# Designing a minibinder for an Elizabethkingia head decoration protein

The starting design is a helical minibinder of 77 residues that rests two helices against a head decoration protein from Elizabethkingia. All structures and binding effects described here are predicted by computation, and none has been measured.

Target: MKQINSNYEAGRQIVVFDEIVTTLPGGAHVERGGAIARFTDGILPAGTAIVKDDADLYQVLAADATAFDDVVGLTSHDVAIDDFPLVAVVTGGTFRVDAVPAFEKTHVVDIKKAVPTLISH

Starting design: SLEARKRAILDEIDLTLAEARNKFRAKKIKDEALRERIRREVREIVAILRAGGLSEEELIELRERVRRLLAIVENAQ

Computed backbone of the complex, before any changes:
């Protein structure tokens, strides 16, 4: 059972992962287009779902996605969106539903079906 | 400026390519030869973008190439 910090939110960075057990080896290079389509402040936030649609290429889950079976994990850290972002991807661990981006929060059930090694609070 | 124009074209290319790839993934195209052609085109476009160093004219041409890719994906069965 995870402790709930219901009285603490203003002026503190929100933690996404309470436990990281497994990650995608070597991380993932993600297509910049998907990141800039979702995030306009130049930062790809922690907790963003990553999908694989090619052997060596990854994408940020689109904000209009209707299929989630290709999700491989959630990003572990905020990263700057450069020309070819390299992100660390958590494939197993414990995360906070309220700390992930809004789209992932809305679809947490489908994401957990795709990545059953991710446990949410 | 030239650099601002090139950045704008690159953003259009990146966004259009992302749309094409998202639609390709969602569409479950049955024609295996067409699927492989799309995969090859995506890999070639990504390789061009990774190499960088394109002139404004080359970027305009690449933008049209990516727009054609999106159309192919949208029209596929």
């Amino acid at each position: 059972m995870k402790q709930i910090n219901s009285n603490y939110e203003a002026g503190r960075q929100i933690v996404v992962f309470d436990e990281i057990v497994t990650t995608l080896p070597g991380g993932a290079h993600v297509e910049r287009g998907g990141a800039i389509a979702r995030f306009t402040d130049g930062i790809l936030p922690a907790g963003t779902a990553i999908v694989k649609d090619d052997a060596d290429l990854y994408q940020v889950l689109a904000a209009d996605a209707t299929a989630f079976d290709d999700v491989v994990g959630l990003t572990s850290h905020d990263v700057a969106i450069d020309d070819f972002p390299l992100v660390a991807v958590v494939t197993g661990g414990t995360f906070r539903v309220d700390a992930v981006p809004a789209f992932e929060k809305t679809h947490v059930v489908d994401i957990k079906k795709a990545v059953p090694t991710l446990i949410s609070h | 400026s030239l650099e601002a124009r090139k950045r704008a074209i690159l953003d259009e290319i990146d966004l259009t390519l992302a749309e094409a790839r998202n639609k390709f993934r969602a569409k479950k195209i049955k024609d295996e030869a067409l699927r492989e052609r799309i995969r090859r085109e995506v890999r070639e476009i990504v390789a061009i973008l990774r190499a960088g160093g394109l002139s404004e004219e080359e970027l305009i041409e690449l933008r049209e190439r990516v727009r054609r890719l999106l159309a192919i994906v949208e029209n596929a069965q």

Helix 1 makes most of the contacts. Its Asp11 and Asp14 pair with the target's Arg32, Leu15 and Ala18 lie against a target helix, and Arg21 and Arg25 reach the target's Glu31, Asp53 and Asp70. From helix 2, Val46 and Arg50 rest on the target's Phe84. Each mutant is built on, and compared with, the current lead, meaning the best design so far.

## Helix 2 and the flanks of helix 1

What does Ala8Lys/Val42Ile do, when neither original residue has a steady contact with the target? Predicted affinity rises, and the mutant becomes the current lead. Lys8 stays free, while Ile42 and its neighbor Arg43 settle against the target's Ala55. Isoleucine's extra carbon may close a small gap, though the two changes are not tested apart.

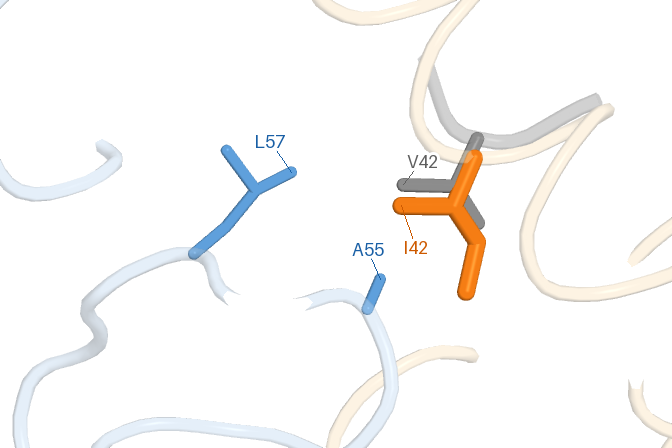
Val42Ile beside the target's Ala55 and Leu57, with the old side chain gray, the new one orange and target residues blue. Throughout, dashed lines are the polar contacts of just the one model drawn; the text goes by what most predictions agree on, which may be fewer bonds.

Does Ala33Arg matter, at a helix 2 position that holds no part of the target? It is predicted to be harmful and is dropped. Arg33 finds no partner, and Val46 loses touch with the target's Glu31. Any effect seems indirect.

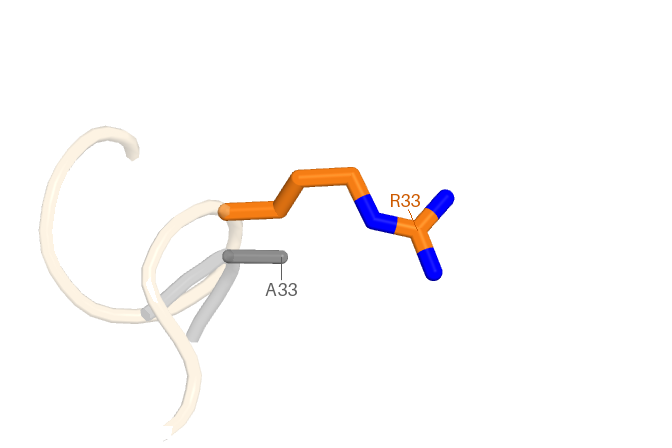
Ala33Arg, with no target residue near enough to draw.

What about Asp11Glu/Arg21Lys, which preserves both charges? Asp11 pairs with the target's Arg32, while Arg21 bridges the target's Glu31 and Asp53 and lies against Leu57 and Gln59. Predicted affinity falls sharply, and no reliable binding arrangement emerges. Length and shape probably matter alongside charge at one or both positions.

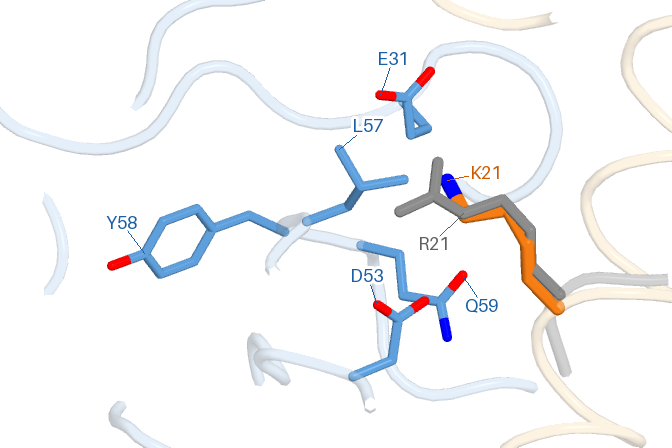
Arg21Lys among the target's Glu31, Asp53, Leu57, Tyr58 and Gln59.

How does Glu19Lys fare, reversing a charge that has no steady target partner? Predicted affinity is much higher, and the change is kept. Lys19 makes no lasting contact either. Elsewhere, Arg50 gains a hydrogen bond to the backbone of the target's His29, while Arg7 loses its salt bridge to the target's Asp83. These shifts hardly explain the gain, but an acid-rich site may prefer a positive charge here, even at a distance.

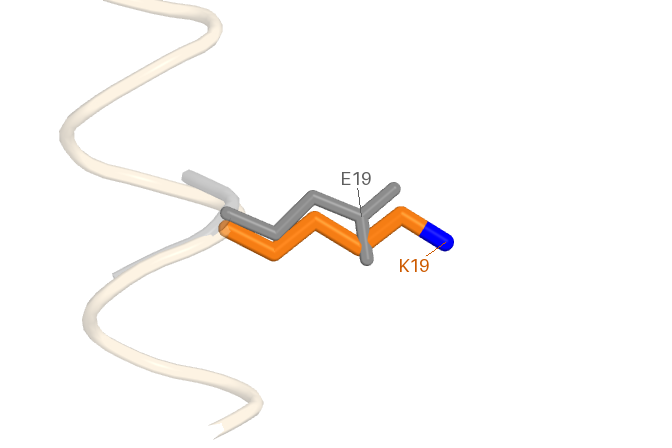
Glu19Lys, with no target residue within drawing range.

## Helix 1 across the target's Glu31 and Arg32

What follows from Asp14Arg/Leu15Met/Arg35Glu? Asp14 pairs with the target's Arg32, Leu15 covers the target's Ile36 and Ala37, and Arg35 pairs with the target's Asp54. The predicted effect is strongly negative. Met15 keeps leucine's contacts, and Arg14 reaches the target's Asp83 but sits close to the like charge of Arg32. Glu35 has no partner. Either charge reversal could be responsible.

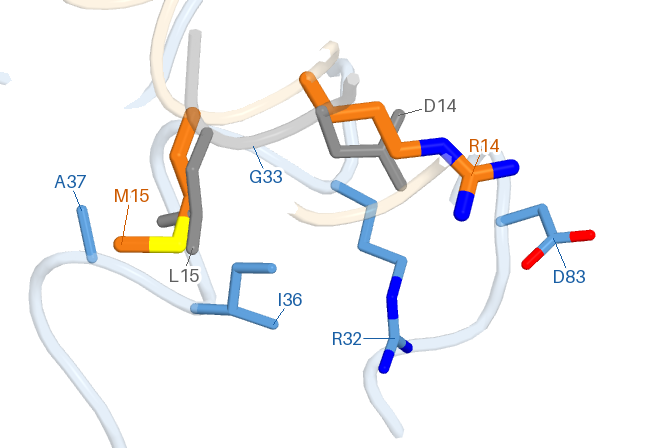
Asp14Arg and Leu15Met near the target's Arg32, Gly33, Ile36, Ala37 and Asp83.

What happens with Arg21Leu? In the current lead, Arg21 bridges the target's Glu31 and Asp53, hydrogen-bonds to the Tyr58 backbone and rests on Gln59. Predicted affinity falls steeply. Leucine touches the target's Glu31 and Gln59 but forms no polar bonds, and the binder's Asn22 lets go of Gln59. Leucine probably covers too little of the site to repay those losses.

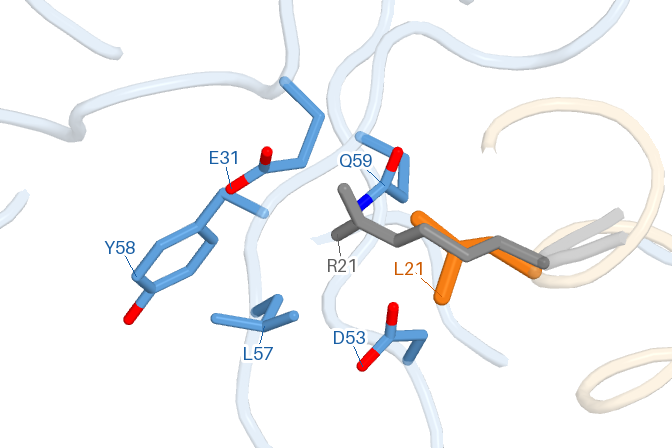
Arg21Leu facing the target's Glu31, Asp53, Leu57, Tyr58 and Gln59.

How does Asp14Pro fare, replacing a salt-bridge partner of the target's Arg32? It is predicted to be very harmful. Pro14 still touches that arginine, but the binder's Asp11 loses its bridge too, and Leu15 slips off the target's Ala37. Proline cannot donate the backbone hydrogen bond a helix needs, so it likely distorts this stretch.

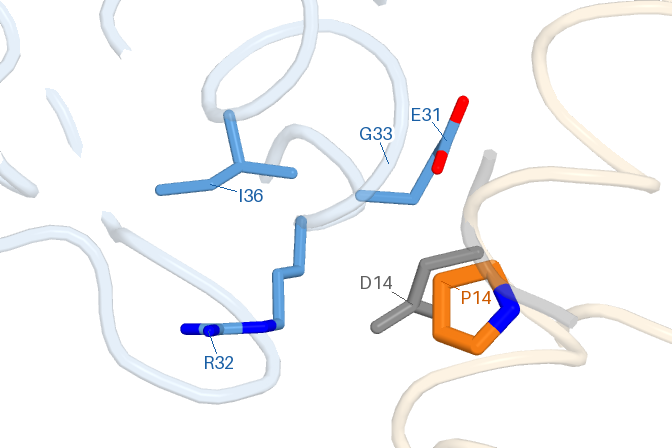
Asp14Pro next to the target's Glu31, Arg32, Gly33 and Ile36.

And Ile9Arg/Asp14Tyr/Leu17Arg? Asp14 pairs with the target's Arg32, whereas Ile9 and, by now, Leu17 have no steady contact. Predicted affinity is higher, and all three changes enter the current lead. Tyr14 lies against the target's Arg32 and hydrogen-bonds to Asp83, Arg17 pairs with the target's Glu31, and Arg9 stays free. Val46 and Leu49 also come to rest on the target's Phe84. The tyrosine ring and the new salt bridge are plausible contributors, but their shares cannot be separated.

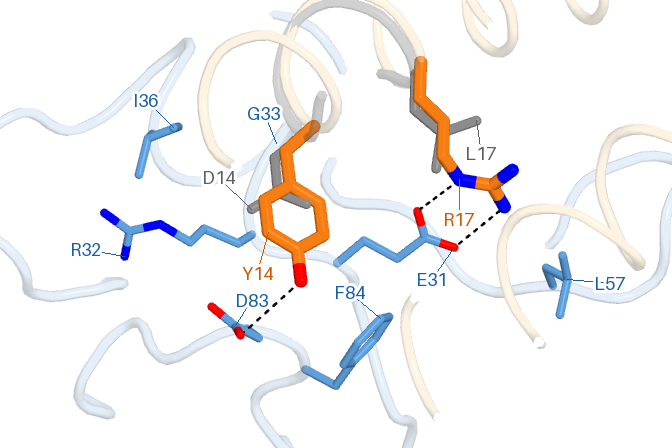
Asp14Tyr and Leu17Arg with nearby target residues, including Glu31, Arg32, Asp83 and Phe84.

What comes of Asp11Leu/Leu15Met/Leu49Phe? Asp11 pairs with the target's Arg32 and touches Ile36, Leu15 covers the target's Ile36 and Ala37, and Leu49 meets the target's Phe84. Predicted affinity is far lower, and the binder cannot be placed with confidence. Removing the remaining acidic partner of the target's Arg32 is one possible cause, and crowding by Phe49 is another.

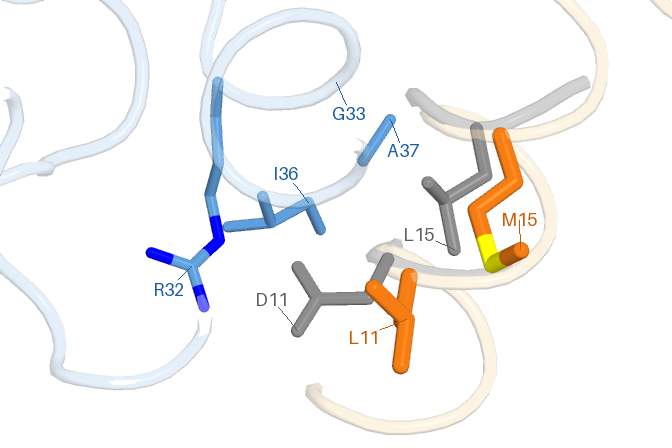
Leu15Met and Asp11Leu, overlaid on the current lead's pose, near the target's Arg32, Gly33, Ile36 and Ala37.

## Around the target's Asp53, Asp54 and Ala55

What does Arg35Lys do at the salt bridge to the target's Asp54? The predicted effect is large and negative. Lys35 makes no steady contact, and the binder's Arg39 loses its hydrogen bond to the Asp54 backbone. Arginine's longer reach and forked tip seem to matter, since positive charge alone does not hold the contact.

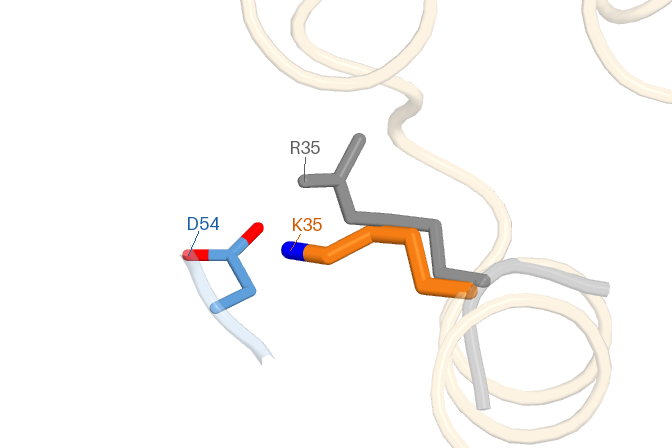
Arg35Lys and the target's Asp54.

How about Arg25Leu, where arginine lies on the target's Val51 and pairs with Asp70? Predicted affinity falls a long way, leaving no dependable model of the complex. Leucine could suit a valine, but it offers an aspartate nothing, which suggests that the salt bridge or the reach is important.

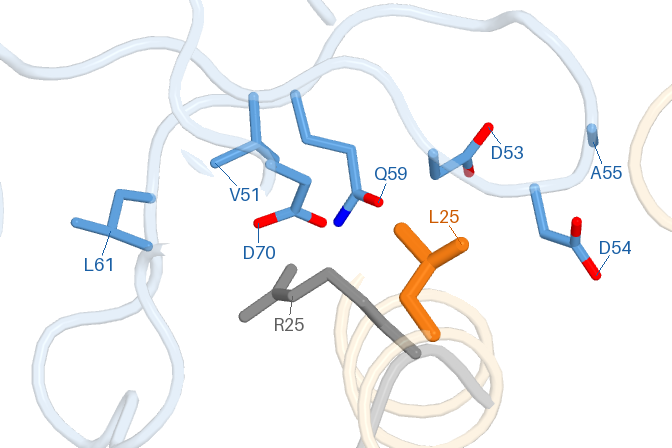
Arg25Leu, overlaid on the current lead's pose, with target residues including Val51, Asp53 and Asp70.

What is the effect of Ile42Val/Arg43Tyr/Arg50Val? Ile42 rests on the target's Ala55, Arg43 only grazes Ala55 and Leu57, and Arg50 leans on the target's Phe84. The combination is predicted to be highly harmful. The binder shifts, bringing Tyr43 onto the target's Asp54 and Val50 onto Leu57, while Val42 merely brushes Asp54. Tyr14 loses its packing on the target's Arg32 and its hydrogen bond to Asp83. Reshaping helix 2 apparently unsettles helix 1 as well.

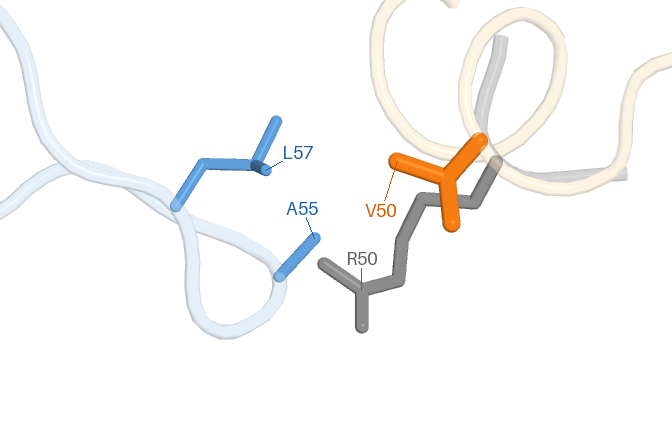
Arg50Val near the target's Ala55 and Leu57, with the earlier binder overlaid on the mutant's pose.

What does Arg21Phe do amid arginine's contacts with the target's Glu31, Asp53, Tyr58 and Gln59? It is predicted to be harmless, with affinity about unchanged, so the current lead keeps Arg21. Phe21 spreads over the target's Val51, Asp53 and Gln59, and Arg17 picks up the salt bridge to Asp53. A broad ring may replace polar bonds with packing. However, leucine was tried before Arg17 was present, so that neighbor could also explain the difference.

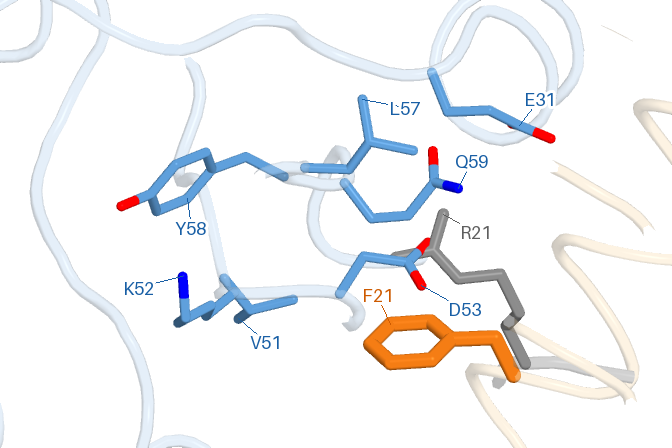
Arg21Phe among target residues including Glu31, Val51, Asp53 and Gln59.

## The middle of helix 1 and the neighboring helix 2 face

Where does Tyr14Lys/Arg21Thr lead? Tyr14 engages the target's Arg32 and Asp83, and Arg21 spans the target's Glu31 and Asp53. Predicted affinity is much lower, with no trustworthy pose. Lysine may be repelled by the target's Arg32, and threonine is probably too short to substitute for arginine.

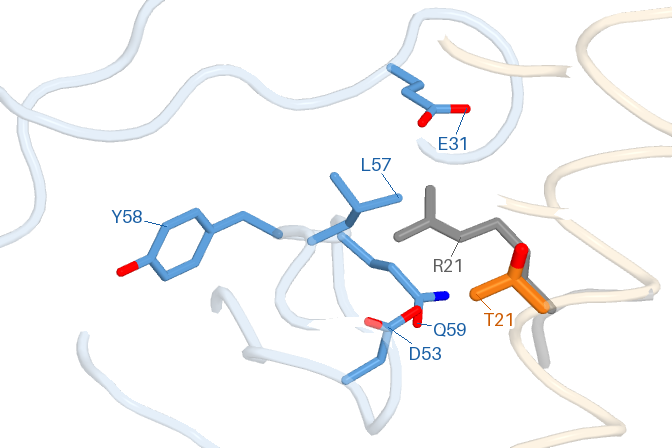
Arg21Thr, overlaid on the current lead's pose, by the target's Glu31, Asp53, Leu57, Tyr58 and Gln59.

What about Ala18His/Phe24Glu, where Ala18 sits against the target's Gly33 and Phe24 against the target's Asp54? The predicted effect is severely negative, and the binder finds no convincing placement. Histidine may fit poorly so close to the target backbone, while glutamate would bring one acid up to another. Either could account for the loss.

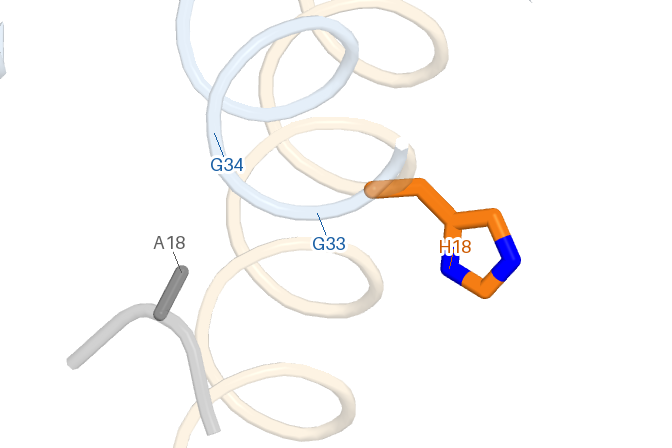
Ala18His, overlaid on the current lead's pose, opposite the target's Gly33 and Gly34.

How does Arg35Gln/Ile42Ser compare, given that Arg35 pairs with the target's Asp54 and Ile42 touches Ala55? Predicted affinity falls. Neither new residue keeps a steady contact, and Arg21 loses its bonds to the target's Glu31 and Tyr58. A neutral amide and a small polar side chain probably hold this loop less well.

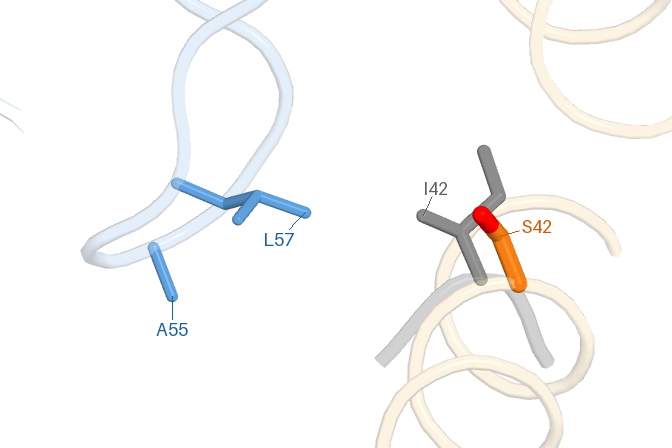
Ile42Ser beside the target's Ala55 and Leu57.

What results from Ala18Met/Arg21Thr/Asn22Asp? Ala18 touches the target's Gly33, Arg21 bridges the target's Glu31 and Asp53, and Asn22 hydrogen-bonds to the target's Gln59 and touches Ala62. Together the changes are predicted to be very harmful. Met18 extends over the target's Gly33 and Gly34, Thr21 touches the target's Asp53 and Gln59 without salt bridges, and Asp22 lies near the target's Asp64. Lost polar bonds and repulsion between acids likely outweigh any added packing.

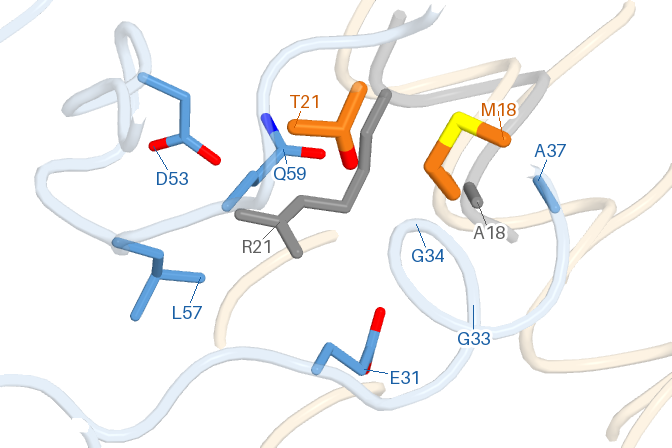
Arg21Thr and Ala18Met with target residues including Glu31, Gly33, Gly34, Asp53 and Gln59.

## The whole interface

The best design overall carries Ala8Lys/Ile9Arg/Asp14Tyr/Leu17Arg/Glu19Lys/Val42Ile. Its predicted affinity is much higher than that of the starting design, and its interface is modelled with confidence.

Final design: SLEARKRKRLDEIYLTRAKARNKFRAKKIKDEALRERIRREIREIVAILRAGGLSEEELIELRERVRRLLAIVENAQ

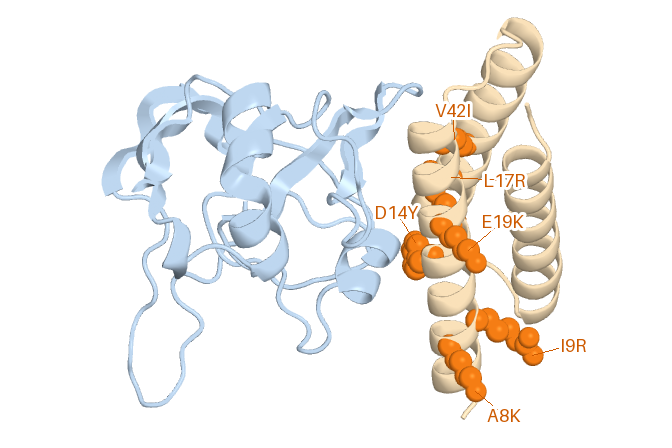
The final complex, with the target pale blue, the binder pale orange and side chains that differ from the start as orange spheres.

The predictions favor arginines facing this target's acids: binder position 17 for Glu31, 21 for Glu31 and Asp53, 25 for Asp70, and 35 and 39 for Asp54. Single changes support Arg25 and Arg35 most directly, while position 21 also accepts phenylalanine with Arg17 present. Lysine is preferred to glutamate at position 19, despite making no steady contact.

Around the target's Arg32 and Asp83, the favored design offers Asp11, Tyr14 and Arg7. It keeps Leu15 and a small Ala18 against the target helix, Asn22 at the target's Gln59, Phe24 at Asp54, Ile42 at Ala55, and Val46, Leu49 and Arg50 around Phe84.

The predictions argue against proline at 14, leucine at 21 or 25, lysine at 35 and arginine at 33. Less certainly, because these changes came in combinations, they discourage positive charge at 14, bulk at 18, threonine at 21, acids at 22, 24 or 35, and shorter side chains at 42.